# A nanobody against a helical surface of a DUF2384 protein

An aspartate lies on one helix of the DUF2384 domain-containing protein from Gammaproteobacteria, a negative charge with leucines and a methionine for neighbours. This protein was the target for a series of nanobody mutants. Every structure and effect described here was computed rather than measured.

Target sequence: MNYAHTVAKPDPADVLGKSTLNAGRHLGLSAEQVGEIIGRGRTSITRNGIDPTSKAGDLAMLLVRLYRSVHTLMGGDDANIRHFMTTNNRGTQGRPIDQIFRVDGLVRVVSYLDAMRGRA

Starting nanobody: QVQLVESGGGPVEAGGSLRLSCAASGRTVSIIRFAWFRQAPGKEREFLSVLFVSIGITSIADSVKGRFTMSRDPAKITVYLQMNGLKPEDTAVYYCAAKSFLSLSPNEPRKGFQDWGQGTQVTVSS

Numbering runs sequentially along each chain, without an antibody scheme. Target residues are labelled as such, and all others belong to the binder.

## V29D and S54I

The first mutant combined V29D in CDR1 with S54I in CDR2. The starting nanobody had no reliable placement on the target, so the old contacts were unknown. According to the model, the pair likely enhanced binding, and both were kept.

I54 lay against target M61, V64 and R65, with a backbone hydrogen bond to target R68. D29 made a backbone hydrogen bond to target R65, although it sat near the like charge of target D114. The added nonpolar surface may have helped seat CDR2, but neither mutation was tested alone.

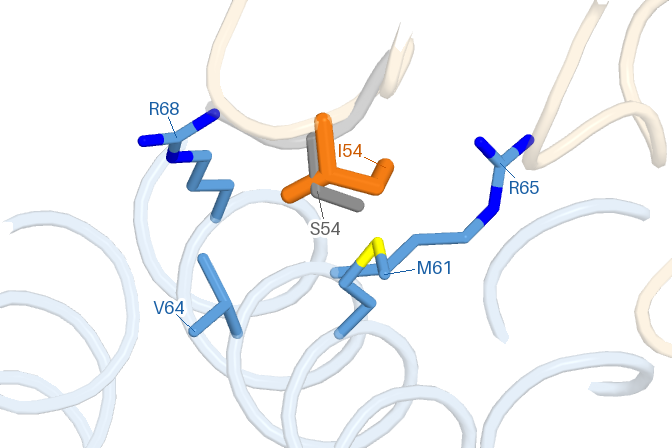
S54I, with the old side chain in gray, the new in orange, and target M61, V64, R65 and R68 in blue. Only one of the repeated predictions is pictured each time, with dashes for its possible hydrogen bonds; the description keeps to bonds found in a majority of the models.

## R33H and L104S

R33 in CDR1 formed a salt bridge with the aspartate, target D58, and L104 in CDR3 rested against the same residue. With R33H and L104S, predicted affinity was lower than for the best design so far. No dependable complex emerged, perhaps because two contacts with target D58 were disturbed together.

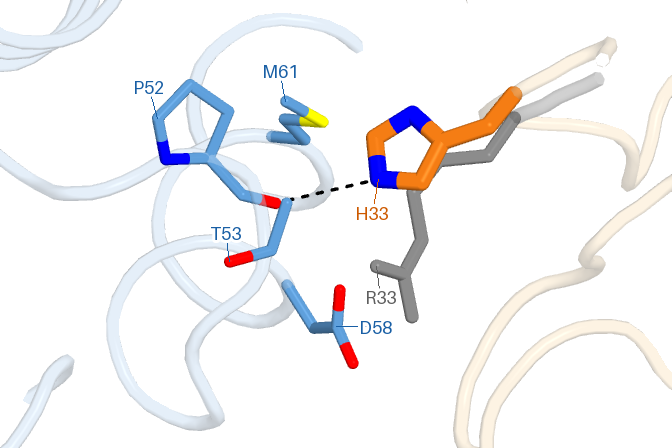
R33H beside target P52, T53, D58 and M61.

## F52E and L102F

F52E replaced a CDR2 ring that covered target P52, T53 and M61, while L102F enlarged a CDR3 residue that grazed target V107 and S111. Modelled with the target, this mutant seemed a far weaker binder and could not be placed reliably. A carboxylate would plausibly be costly to bury on that largely nonpolar patch.

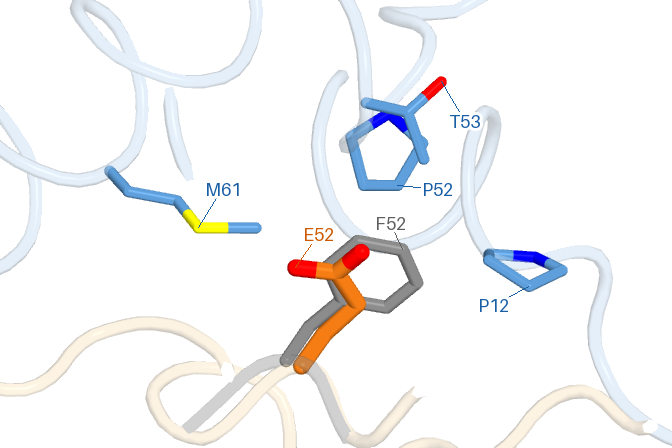
F52E beside target P12, P52, T53 and M61.

## I55Q and I57L

I55Q and I57L altered two CDR2 isoleucines that touched target P12 and V15, with I55 also reaching target L16. Under these mutations, predicted affinity fell steeply, and the binding geometry became uncertain. Glutamine's amide probably suited these hydrocarbon neighbours poorly, though leucine's different branching may also have mattered.

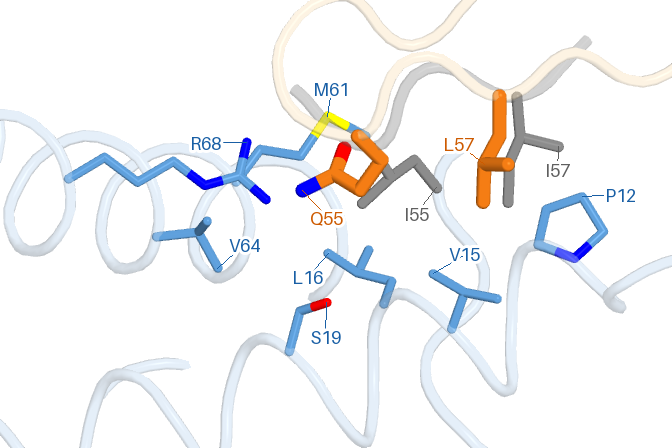
I55Q and I57L among target residues including P12, V15 and L16.

## I57V and P109L

I57V shortened the side chain against target P12 and V15, and P109L replaced a CDR3 proline beside target K55. The expectation from modelling was that the pair weakened binding. No trustworthy contacts remained to inspect, but reduced packing or a looser CDR3 could have been responsible.

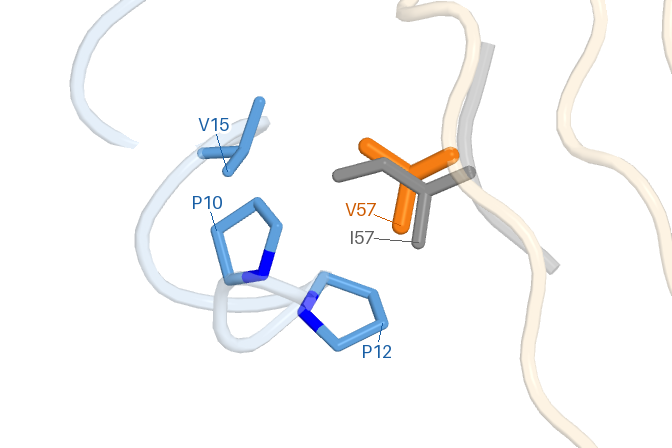
I57V beside target P10, P12 and V15.

## L102Y and N107Y

L102Y and N107Y put tyrosines into CDR3, where L102 skimmed target V107 and S111 and N107 had no consistent partner. The substitutions greatly reduced predicted affinity and left the complex poorly defined. The sparse original contacts did not explain so large a loss.

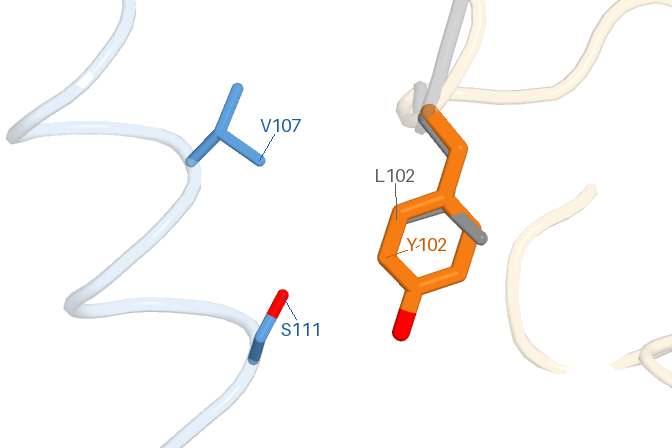
L102Y beside target V107 and S111.

## F52Y and I57V

F52Y added a hydroxyl to the ring on target P52, T53 and M61, while I57V again trimmed the contact with target P12 and V15. By the model's account, binding likely diminished sharply, with no convincing placement. The hydroxyl may have been hard to accommodate, but I57V had now appeared in two unfavorable mutants and was also suspect.

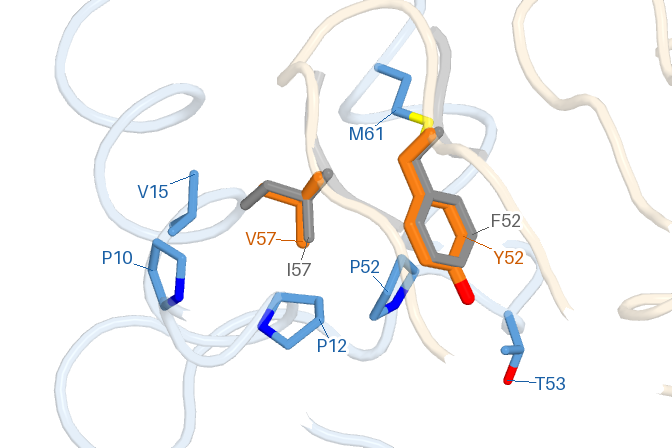
F52Y and I57V with target P10, P12, V15, P52, T53 and M61.

## R33A and I54L

R33A removed the charge paired with target D58, and I54L reshaped the side chain on target M61, V64 and R65. Computed affinity was far below that of the best design so far, and the nanobody's position was unresolved. Either the missing salt bridge or a poorer fit of leucine could have contributed.

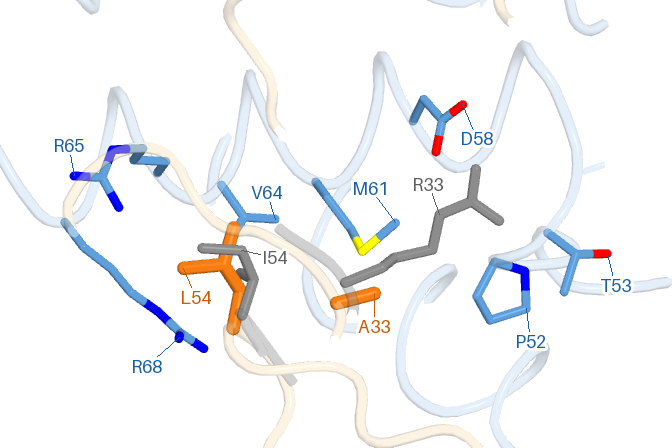
I54L and R33A among target residues including D58, M61, V64 and R65.

## L104F and P109N

L104F and P109N changed the CDR3 residues resting on target D58 and K55, respectively. In the modelled complex, the mutant seemed about as good a binder as the best design so far, and it was not adopted.

F104 spread across target D58, L59, L62, V103 and V107, and N109 hydrogen-bonded to target D58. D29 also no longer lay close to target D114. The broader packing brought no net gain, possibly because losing the proline offset it.

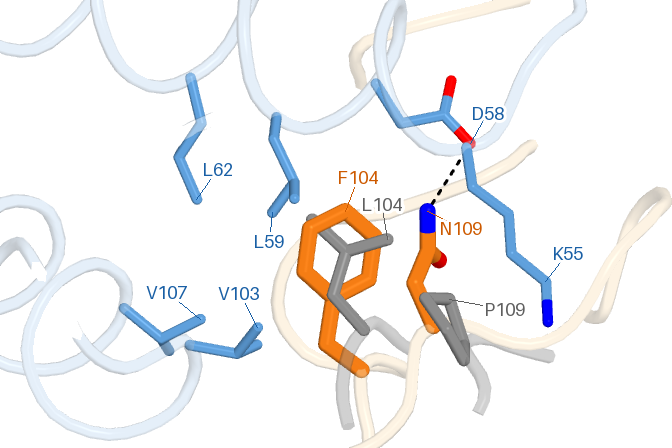
L104F and P109N with target K55, D58, L59, L62, V103 and V107.

## D29E and F101Q

D29E lengthened the acid near target R65 and D114, and F101Q replaced a CDR3 ring lying on target L62, R65 and V110. Predicted affinity held roughly steady, and neither mutation was kept.

E29 retained the backbone hydrogen bond to target R65. Q101 touched target L62 and hydrogen-bonded to target R65 and D114. Elsewhere, L104 gained target L62, while I55 lost target P12 and V15. New polar bonds may have balanced lost packing.

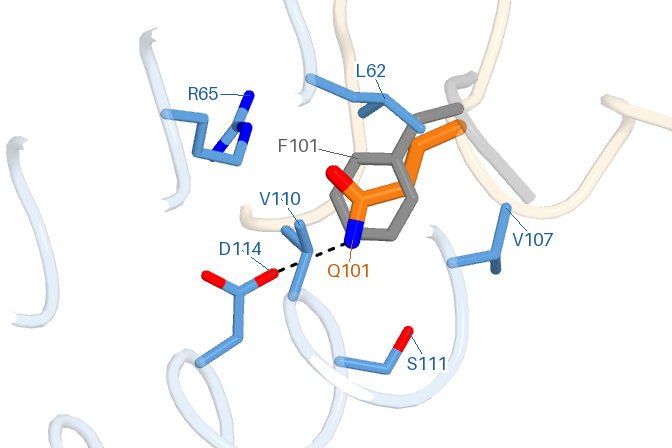
F101Q among target residues including L62, R65, V110 and D114.

## D29S and I54L

D29S removed the charge near target D114, and I54L again altered the contact with target M61, V64 and R65. The prediction was that this greatly weakened binding, and no reliable arrangement was found. Both mutants containing I54L had fared badly, suggesting, without isolating the effect, that isoleucine's shape mattered here.

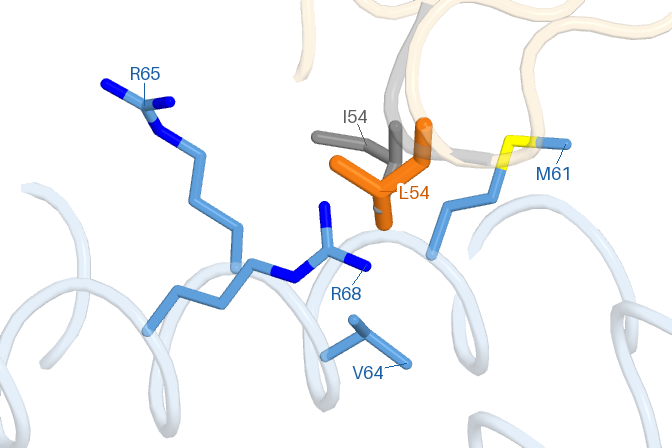
I54L beside target M61, V64, R65 and R68.

## K99R and L104Y

K99R and L104Y enlarged two CDR3 side chains that leaned on target D58. These substitutions cut computed affinity severely, leaving no credible docking geometry. Crowding around the aspartate, or a hydroxyl directed at nearby nonpolar residues, might have been the cause.

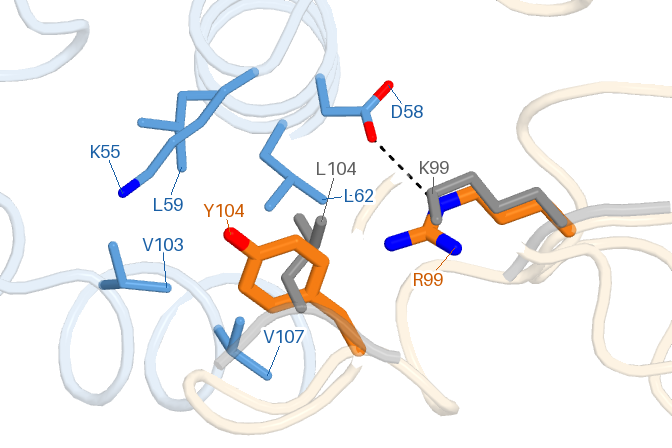
L104Y and K99R with target K55, D58, L59, L62, V103 and V107.

## L104F and S105T

L104F returned, now with S105T. L104 had contacted target D58, and S105 had only brushed target V103. The model indicated that the pair likely enhanced binding greatly, and this became the best design so far.

F104 again covered target D58, L59, L62, V103 and V107, while T105 remained marginal. P106 gained a backbone-to-backbone hydrogen bond with target D104, and E108 a salt bridge with target K55. The ring plausibly filled a hydrophobic patch, but since the same packing had earlier given no net gain, T105 or the retained P109 probably mattered too.

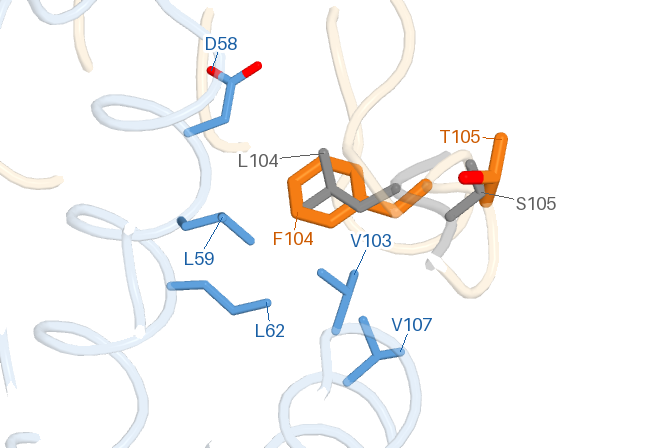
L104F and S105T with target D58, L59, L62, V103 and V107.

## F104W and P106Y

F104W enlarged the ring on that patch, and P106Y replaced the proline bonded to target D104. Under this pair, expected affinity dropped sharply.

W104 kept the ring's other contacts but lost target V103. Y106 touched target D104 and hydrogen-bonded to target R102, yet lacked the backbone bond. The added bulk may have shifted the loop out of register.

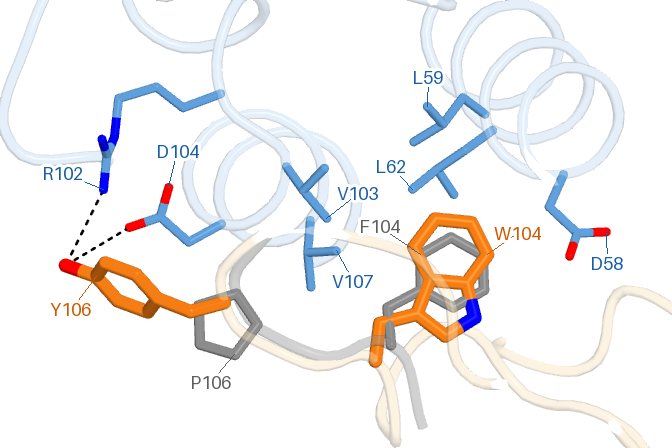
F104W and P106Y among target residues including L59, L62, R102, V103 and D104.

## F101Y and K111N

F101Y modified the ring on target L62, R65 and V110, while K111N replaced a CDR3 lysine lying against target K55. The pair was predicted to strengthen binding, and both were carried forward.

Y101 met target L62, V107, V110 and S111 and hydrogen-bonded to target D114, which D29 now also touched. N111 made only glancing contact with target K55. Tyrosine's combination of packing and hydrogen bonding may have helped, as may the removal of a positive charge beside another.

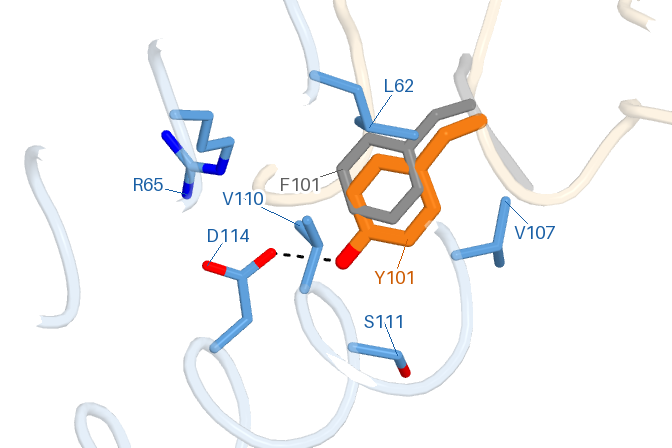
F101Y with target L62, R65, V107, V110, S111 and D114.

## P106V and P109N

P106V and P109N removed two prolines, the first bonded to target D104 and the second now resting on target K55, D58 and L59. As modelled, the mutant appeared a much weaker binder.

Neither new residue held a lasting contact. T105 settled against target V103 and D104, but R33, F104 and E108 lost packing with target T53, V103 and K55, respectively. One or both prolines had probably maintained the loop's shape.

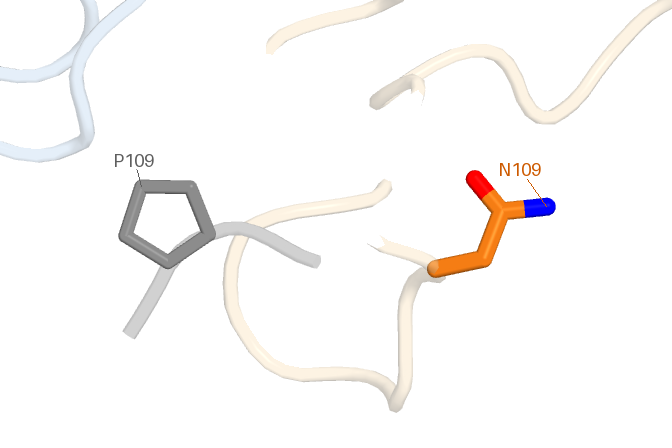
P109N, with the old binder laid onto the new pose and no target residue near enough to draw.

## R33N and P106H

R33N replaced the arginine that touched target T53 and paired with target D58, and P106H replaced the proline at target D104. Together they were about neutral for predicted affinity and were not retained.

N33 only grazed target D58 and M61, and F52 lost target M61, but H106 preserved the backbone hydrogen bond. Neither R33 nor P106 therefore seemed indispensable here, perhaps because K99 also paired with target D58 and the loop's backbone stayed in place.

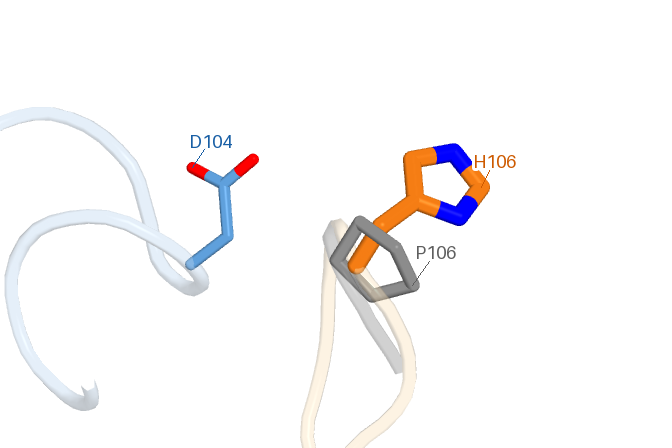
P106H beside target D104.

## What the predictions favor

The best design overall carried V29D, S54I, F101Y, L104F, S105T and K111N. Its interface was confidently modelled, and its predicted binding was far better than the starting nanobody's.

Final nanobody: QVQLVESGGGPVEAGGSLRLSCAASGRTDSIIRFAWFRQAPGKEREFLSVLFVIIGITSIADSVKGRFTMSRDPAKITVYLQMNGLKPEDTAVYYCAAKSYLSFTPNEPRNGFQDWGQGTQVTVSS

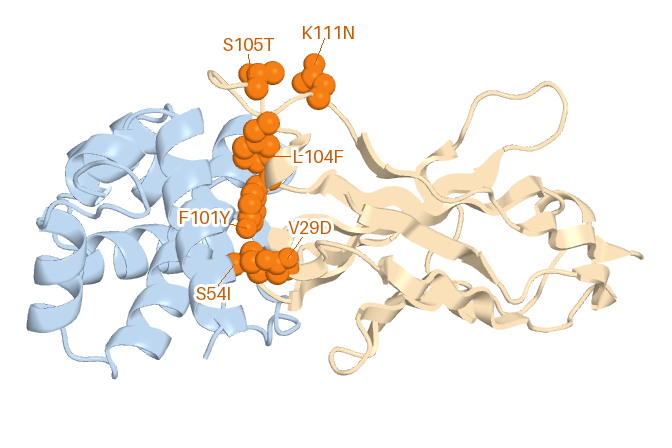
The final complex, with the target pale blue, the binder pale orange and side chains that differ from the start as orange spheres.

Because mutations came in pairs, preferences at single positions remain inferences. In CDR2, the predictions favor nonpolar side chains: F52 on target P52, T53 and M61, I54 on target M61, V64 and R65, and I55 and I57 across target P12, V15 and L16. They favor complementary charges nearby, with K99 and the apparently replaceable R33 at target D58, and E108 at target K55. At position 29, either acidic residue supported the backbone bond to target R65.

In CDR3, they favor phenylalanine at 104, alongside T105, on the target's leucines and valines, and tyrosine at 101, alongside a neutral residue at 111, to reach target D114. The loop fared best with P109 retained and the backbone of 106 bonded to target D104. The predictions argue against polar replacements or reshaped isoleucines at the CDR2 contacts, aromatic rings at 102, serine, tyrosine or tryptophan at 104, and removing both CDR3 prolines together.